# Fitting an antibody Fv to a mixed polar and hydrophobic toxin surface

This site on a bacterial toxin posed a problem of mixed chemistry. Carboxylates lay among basic loop residues, beside aromatic and aliphatic side chains and an exposed helix, so a binder had to satisfy charges and cover nonpolar surface at once. All structures and binding outcomes here were computed, with no affinity measurements behind them.

Target sequence: MKSVFFETSNFTATLGHYLADNEYRQLQLEMQTNPQVGDLMPRTGGFRKMRWPDSRRHKGKRGVLRVIYYWLLSSGQFWMFAIYDKDELENLTSDQENMLKAAIEAELKQRGKA

Starting Fv: VH: EVQLVESGGGLVQPGGSLRLSCAASGFTFSSFFMNWVRQAPGKGLEWVGFIRKETHDGTTEYSTSVKGRFTISRDNSKNTLYLQMNSLRAEDTAVYYCARTGFLMNLAFWGQGTLVTVSS VL: DIQMTQSPSSLSASVGDRVTITCRASSSILLLHWYQQKPGKAPKLLIYDASFLESGVPSRFSGSGSGTDYTLTISSLQPEDFATYYCQQFDLKGYTFGQGTKLEIK

The prefixes H: and L: mark the binder's heavy and light chains, and unprefixed residues belong to the target. Numbering is sequential along each chain. Each variant was compared with the parent sequence, the best design up to that point.

## The target helices and the acidic patch

The first variant, H:F33M + L:F52M, replaced a CDR-H1 ring lying against H17 and a CDR-L2 ring lying against M99. It was predicted to bind better and became the parent sequence. Each methionine kept the same partner, while H:T55 lost some packing against D54. Flexible side chains may have fitted more easily, but the contacts did not explain the gain.

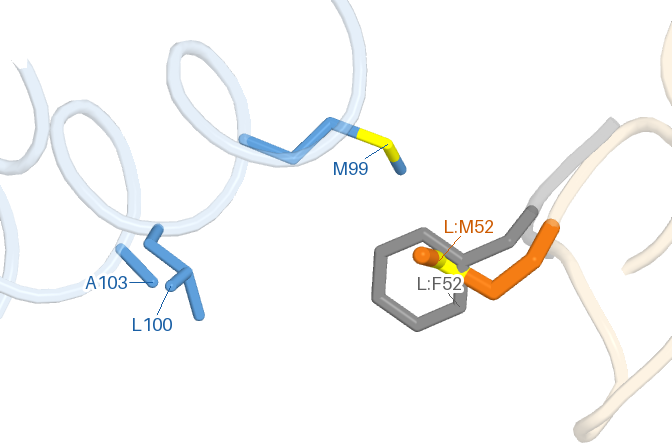
L:F52M near M99, L100 and A103, with the old side chain gray, the new one orange and target residues blue. In every panel, a dashed line is a polar contact in that particular model; a bond that most other predictions lack is treated as absent in the text.

In H:S31D + H:H56F, the CDR-H1 serine had hydrogen-bonded to D87, and the CDR-H2 histidine to D54 and the H17 backbone. Predicted affinity was lower, and the pair was dropped. H:D31 formed a salt bridge with R62 but sat close to D87, a likely source of repulsion. H:F56 touched Y18, D54 and R56 without hydrogen bonding.

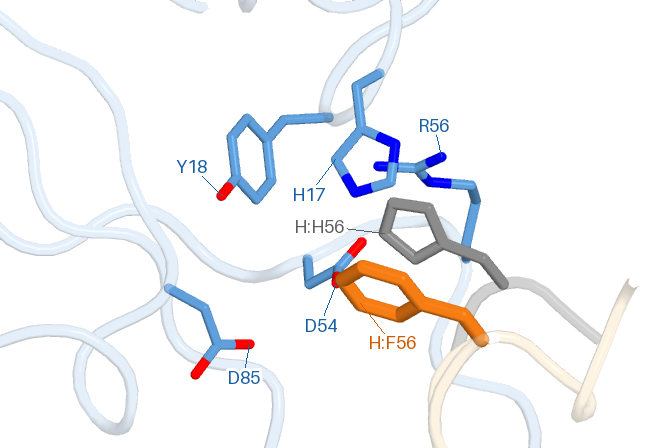
H:H56F among H17, Y18, D54, R56 and D85.

H:T55V + L:L31F removed a CDR-H2 hydroxyl bonded to D54 and enlarged a CDR-L1 leucine resting on N10 and A13. The variant was predicted to bind much worse and was discarded. It could not be placed reliably on the target, so a lost hydrogen bond and crowding against the helix were only possible explanations.

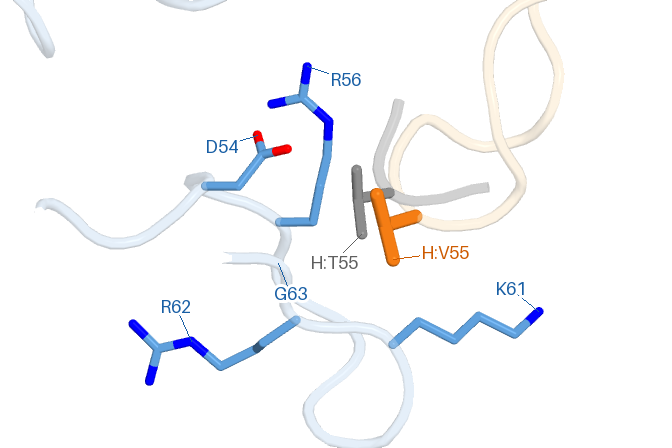
H:T55V overlaid on the parent pose near D54, R56 and K61.

## CDR-H3 and the light-chain loops

H:F103K + H:M105F altered two CDR-H3 residues: the phenylalanine had contacted Y84 and L89, and the methionine T14, H17 and Y18. The pair was predicted to be strongly deleterious and was not kept. No trustworthy complex emerged. A charge in a hydrophobic spot could have been costly, as could a rigid ring against the helix.

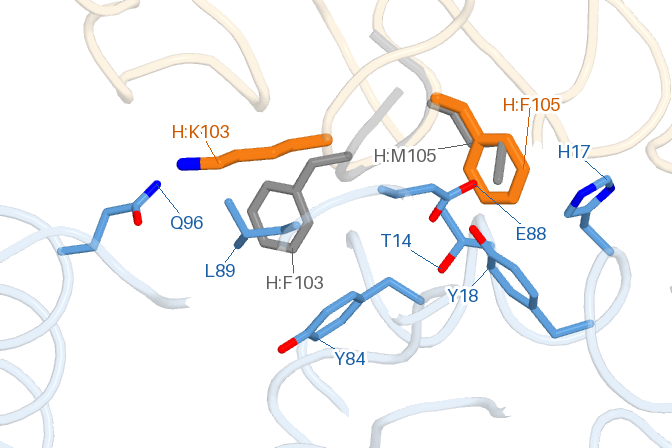
H:F103K + H:M105F overlaid on the parent pose near T14, H17, Y18, Y84 and L89.

Earlier in that loop, H:T101I + H:G102Y changed a threonine with no stable target contact and a glycine that only grazed E88. Predicted affinity rose, and both mutations were carried forward. H:I101 now met E88, and H:Y102 reached E88 and L89. The added bulk probably covered unused surface, though neither mutation was tested alone.

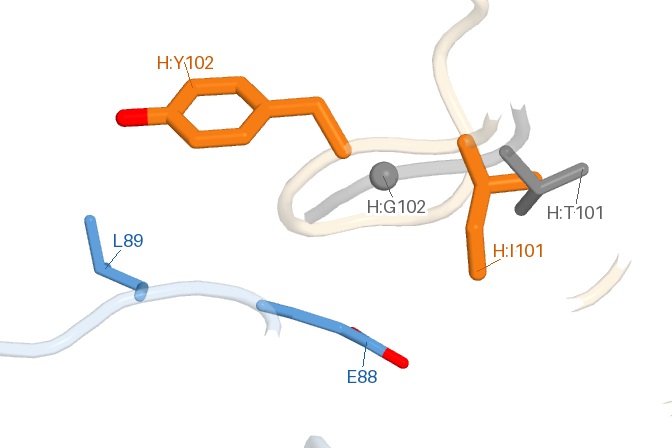
H:T101I + H:G102Y beside E88 and L89.

L:D49N + L:F90L replaced a CDR-L2 aspartate hydrogen-bonded to N10 and a CDR-L3 ring touching T14. This variant was predicted to bind better and became the parent sequence. L:N49 kept the bond without a charge, while L:L90 only brushed the helix. Backbone hydrogen bonds formed from L:D91 to H17 and from H:H56 to Y18, and H:F50 met H17 as H:R52 and H:H56 lost packing against it. Cheaper burial of a neutral amide or better seating of the helix may have helped.

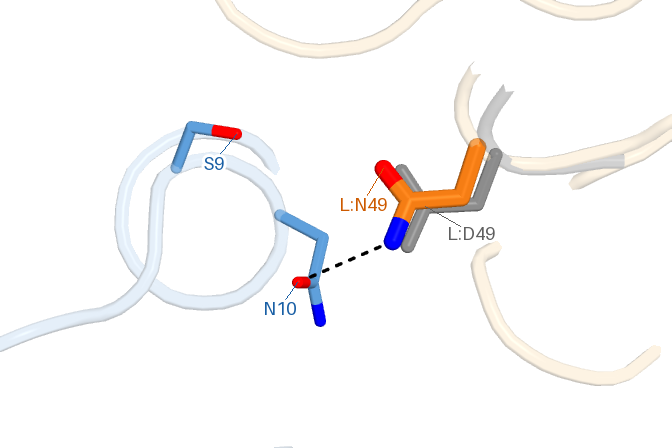
L:D49N beside S9 and N10.

## CDR-H2 and its neighbors

H:S31D + H:T55Y changed the hydroxyl residues bonded to D87 and D54, respectively. The combination was predicted to be deleterious and was set aside. H:Y55 bonded to D85 instead and lay along H58, K61 and G63. H:D31 paired with K61 but again approached D87, suggesting that a salt bridge did not offset the neighboring like charge.

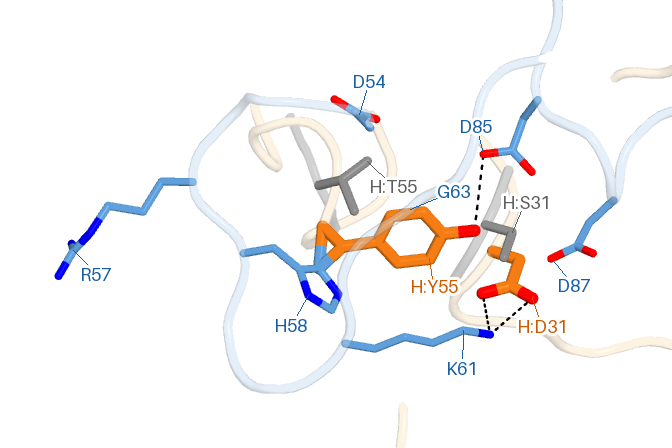
H:S31D + H:T55Y near D54, H58, K61, D85 and D87.

Before H:K53Y + L:N49S, the CDR-H2 lysine had formed salt bridges with D54 and D85, and the asparagine had bonded to N10. Predicted affinity fell sharply, so the parent sequence stayed. L:S49 still bonded to N10. H:Y53 hydrogen-bonded to D54 and touched R57, but both salt bridges and the H:T55 bond to D54 were gone. Losing the positive charge was the likelier cause.

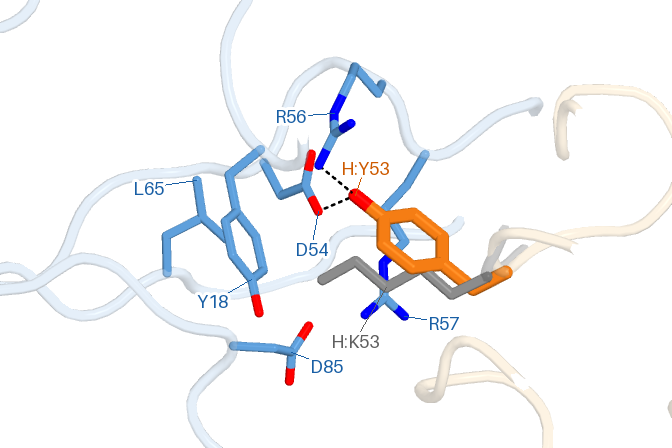
H:K53Y among D54, R56, R57 and D85.

H:R52I + H:F103L replaced a CDR-H2 arginine in marginal contact with H17 and the ring seated on A82, Y84 and L89. It was predicted to bind far worse and was rejected. Its placement was too uncertain to assign contacts. Leucine may have underfilled the ring's site, although the arginine's loss could also have mattered.

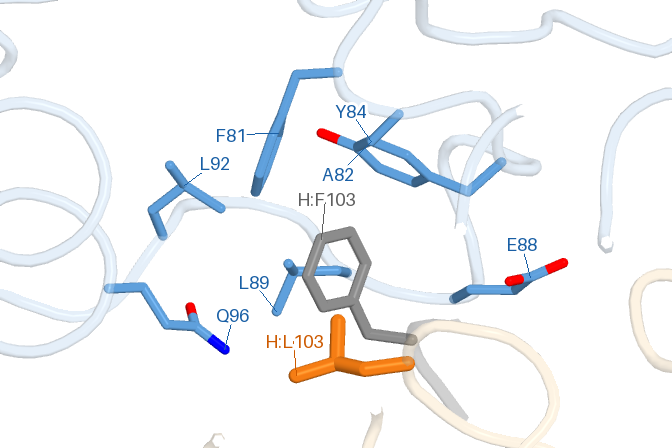
H:F103L overlaid on the parent pose near A82, Y84 and L89.

In H:M33H + H:H56F, the methionine had only skimmed H17, while the histidine had bonded to the H17 and Y18 backbone. The pair was predicted to be neutral and was not adopted. H:F56 spread over H17, Y18, L19 and R56, and both H:H33 and H:R52 hydrogen-bonded to H17. These contacts may have compensated for the lost bonds.

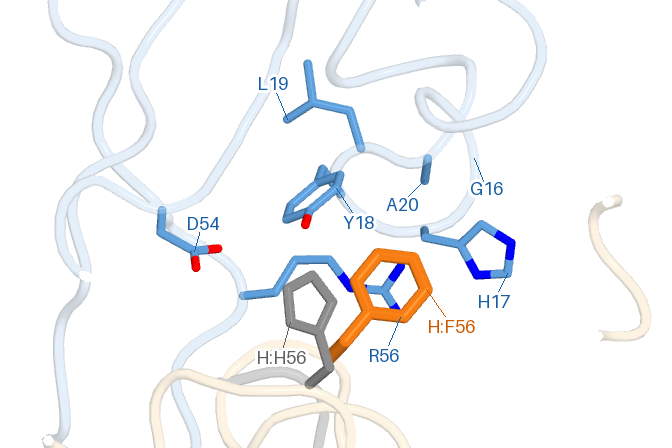
H:H56F beside H17, Y18, L19 and R56.

## D87, Q96 and the Y18 region

H:S31V + L:Y48F removed two hydroxyls, one bonded to D87 and the other, in the light-chain framework, to Q96. Predicted affinity was about the same, leaving the parent sequence in place. H:V31 rested against D85 and D87, L:F48 stayed on Q96, and the L:L53 backbone gained a bond to Q96. Neither hydroxyl appeared essential.

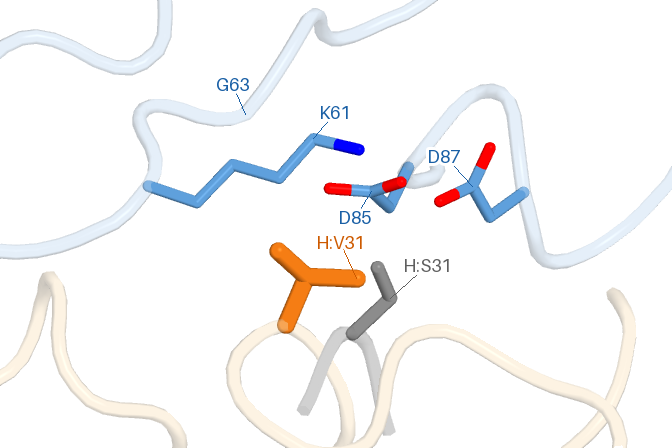
H:S31V near K61, D85 and D87.

H:K53Y + H:H56F replaced both the lysine bridging D54 and D85 and the histidine bonded to the helix backbone. Binding was predicted to be much worse, and the variant was dropped. H:Y53 touched Y18 and R57, H:F56 covered the same residues as before, and the H:T55 bond to D54 and L:N49 bond to N10 disappeared. Since H:H56F had been tolerated alongside H:M33H, suspicion again fell on losing the lysine.

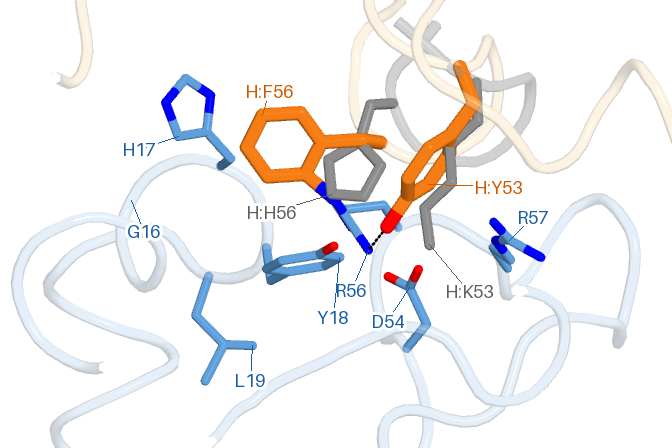
H:K53Y + H:H56F near H17, Y18, D54, R56 and R57.

H:H56F + L:Y48K paired that histidine substitution with replacement of the tyrosine bonded to Q96. This was predicted to be strongly deleterious and went no further. The binding geometry was uncertain. Phenylalanine had been tolerated at L:48, so losing the ring or adding a charge there was a plausible cause, though H:H56F may have contributed.

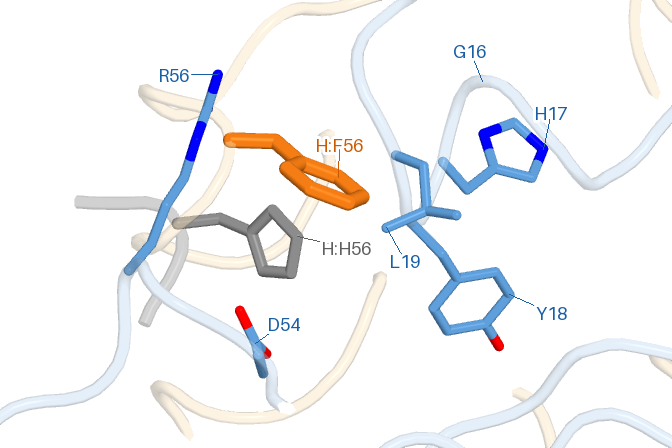
H:H56F near G16, H17, Y18, L19 and R56.

## The E88 and H17 sides of the site

In CDR-H1, H:T28A + H:F32L shrank a threonine at the fringe of D87 and a ring covering D87 and E88. The mutations were predicted to be neutral together and were not retained. H:A28 contacted D87, H:L32 kept both partners, and H:R100 gained a bond to the E88 backbone. An aliphatic side chain seemed sufficient at H:32.

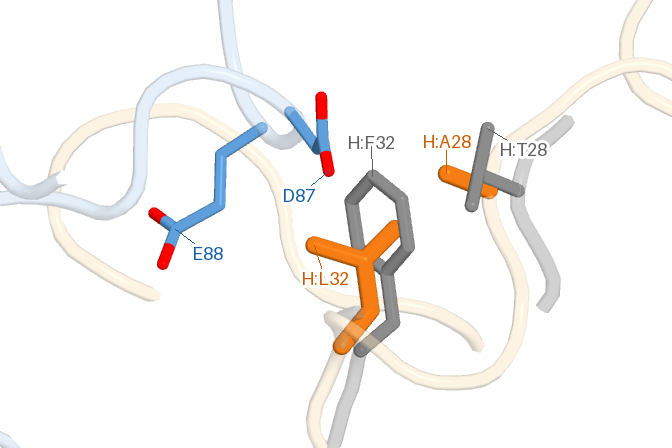
H:T28A + H:F32L beside D87 and E88.

H:F103I + L:L92V changed the ring on A82, Y84 and L89 and a CDR-L3 leucine on G16 and H17. Predicted affinity was far lower, and the pair was discarded. H:I103 touched only E88, L:V92 shifted to T12, and H:H56 lost its bond to Y18. The shorter, branched residues apparently failed to hold the original placement.

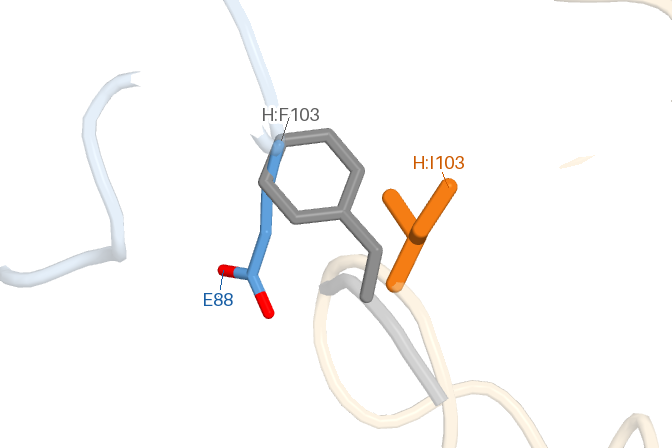
H:F103I near E88, with the parent binder overlaid on the variant's pose.

H:Y102G + H:N106A removed the tyrosine on E88 and L89 and trimmed a CDR-H3 asparagine that had no lasting target contact. The variant was predicted to bind about equally well and was not taken forward. H:G102 merely grazed E88, and H:A106 stayed uninvolved. The earlier gain may therefore have owed more to H:I101, unless the alanine masked a loss.

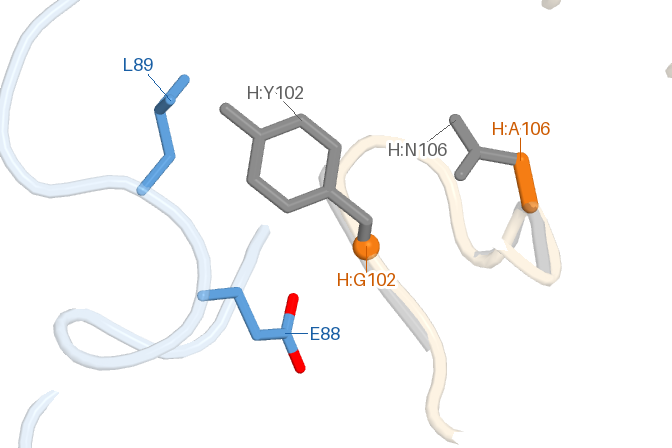
H:Y102G + H:N106A near E88 and L89.

H:H56Y + L:L92R replaced the backbone-binding histidine and the leucine on G16 and H17. Predicted affinity was essentially unchanged, and the parent sequence stood. H:Y56 touched Y18 and bonded to D85, while L:R92 kept contact with G16. H:T55 lost its bond to D54, and H:K53 traded D54 for D87, suggesting that the acidic patch allowed alternative pairings.

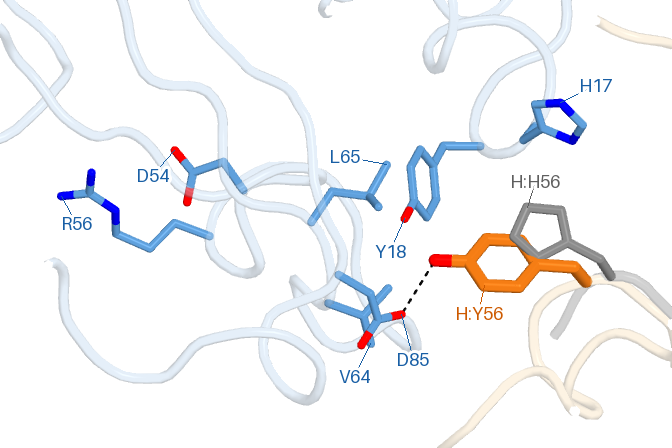
H:H56Y among H17, Y18, D54, R56 and D85.

## What the target wants

The best design combined H:F33M + H:T101I + H:G102Y + L:D49N + L:F52M + L:F90L. It was predicted to bind far better than the starting Fv, with a confidently modelled interface.

Final Fv: VH: EVQLVESGGGLVQPGGSLRLSCAASGFTFSSFMMNWVRQAPGKGLEWVGFIRKETHDGTTEYSTSVKGRFTISRDNSKNTLYLQMNSLRAEDTAVYYCARIYFLMNLAFWGQGTLVTVSS VL: DIQMTQSPSSLSASVGDRVTITCRASSSILLLHWYQQKPGKAPKLLIYNASMLESGVPSRFSGSGSGTDYTLTISSLQPEDFATYYCQQLDLKGYTFGQGTKLEIK

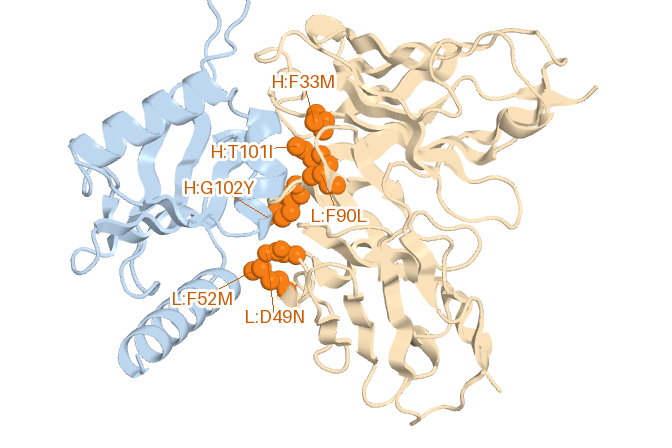
The final complex, with the target pale blue, the binder pale orange and mutated side chains as orange spheres.

The predictions favored phenylalanine at H:103 against A82, Y84 and L89, and lysine at H:53 facing D54 and D85. Every variant replacing either was predicted to bind much worse, although each carried a second mutation.

Along the helix, the favored design placed a neutral amide at L:49 on N10, leucines at L:30 and L:31 around A13, and methionine at H:105 on T14, H17 and Y18. It also had methionines at H:33 and L:52, leucine at L:90, and added bulk at H:101 and H:102, where the tyrosine appeared dispensable. H:32 and H:56 allowed some latitude.

The predictions favored a small uncharged residue at H:31 and an aromatic ring at L:48. They argued against aspartate beside D87 and lysine beside Q96, and, less certainly, against replacing H:T55 or enlarging L:L31.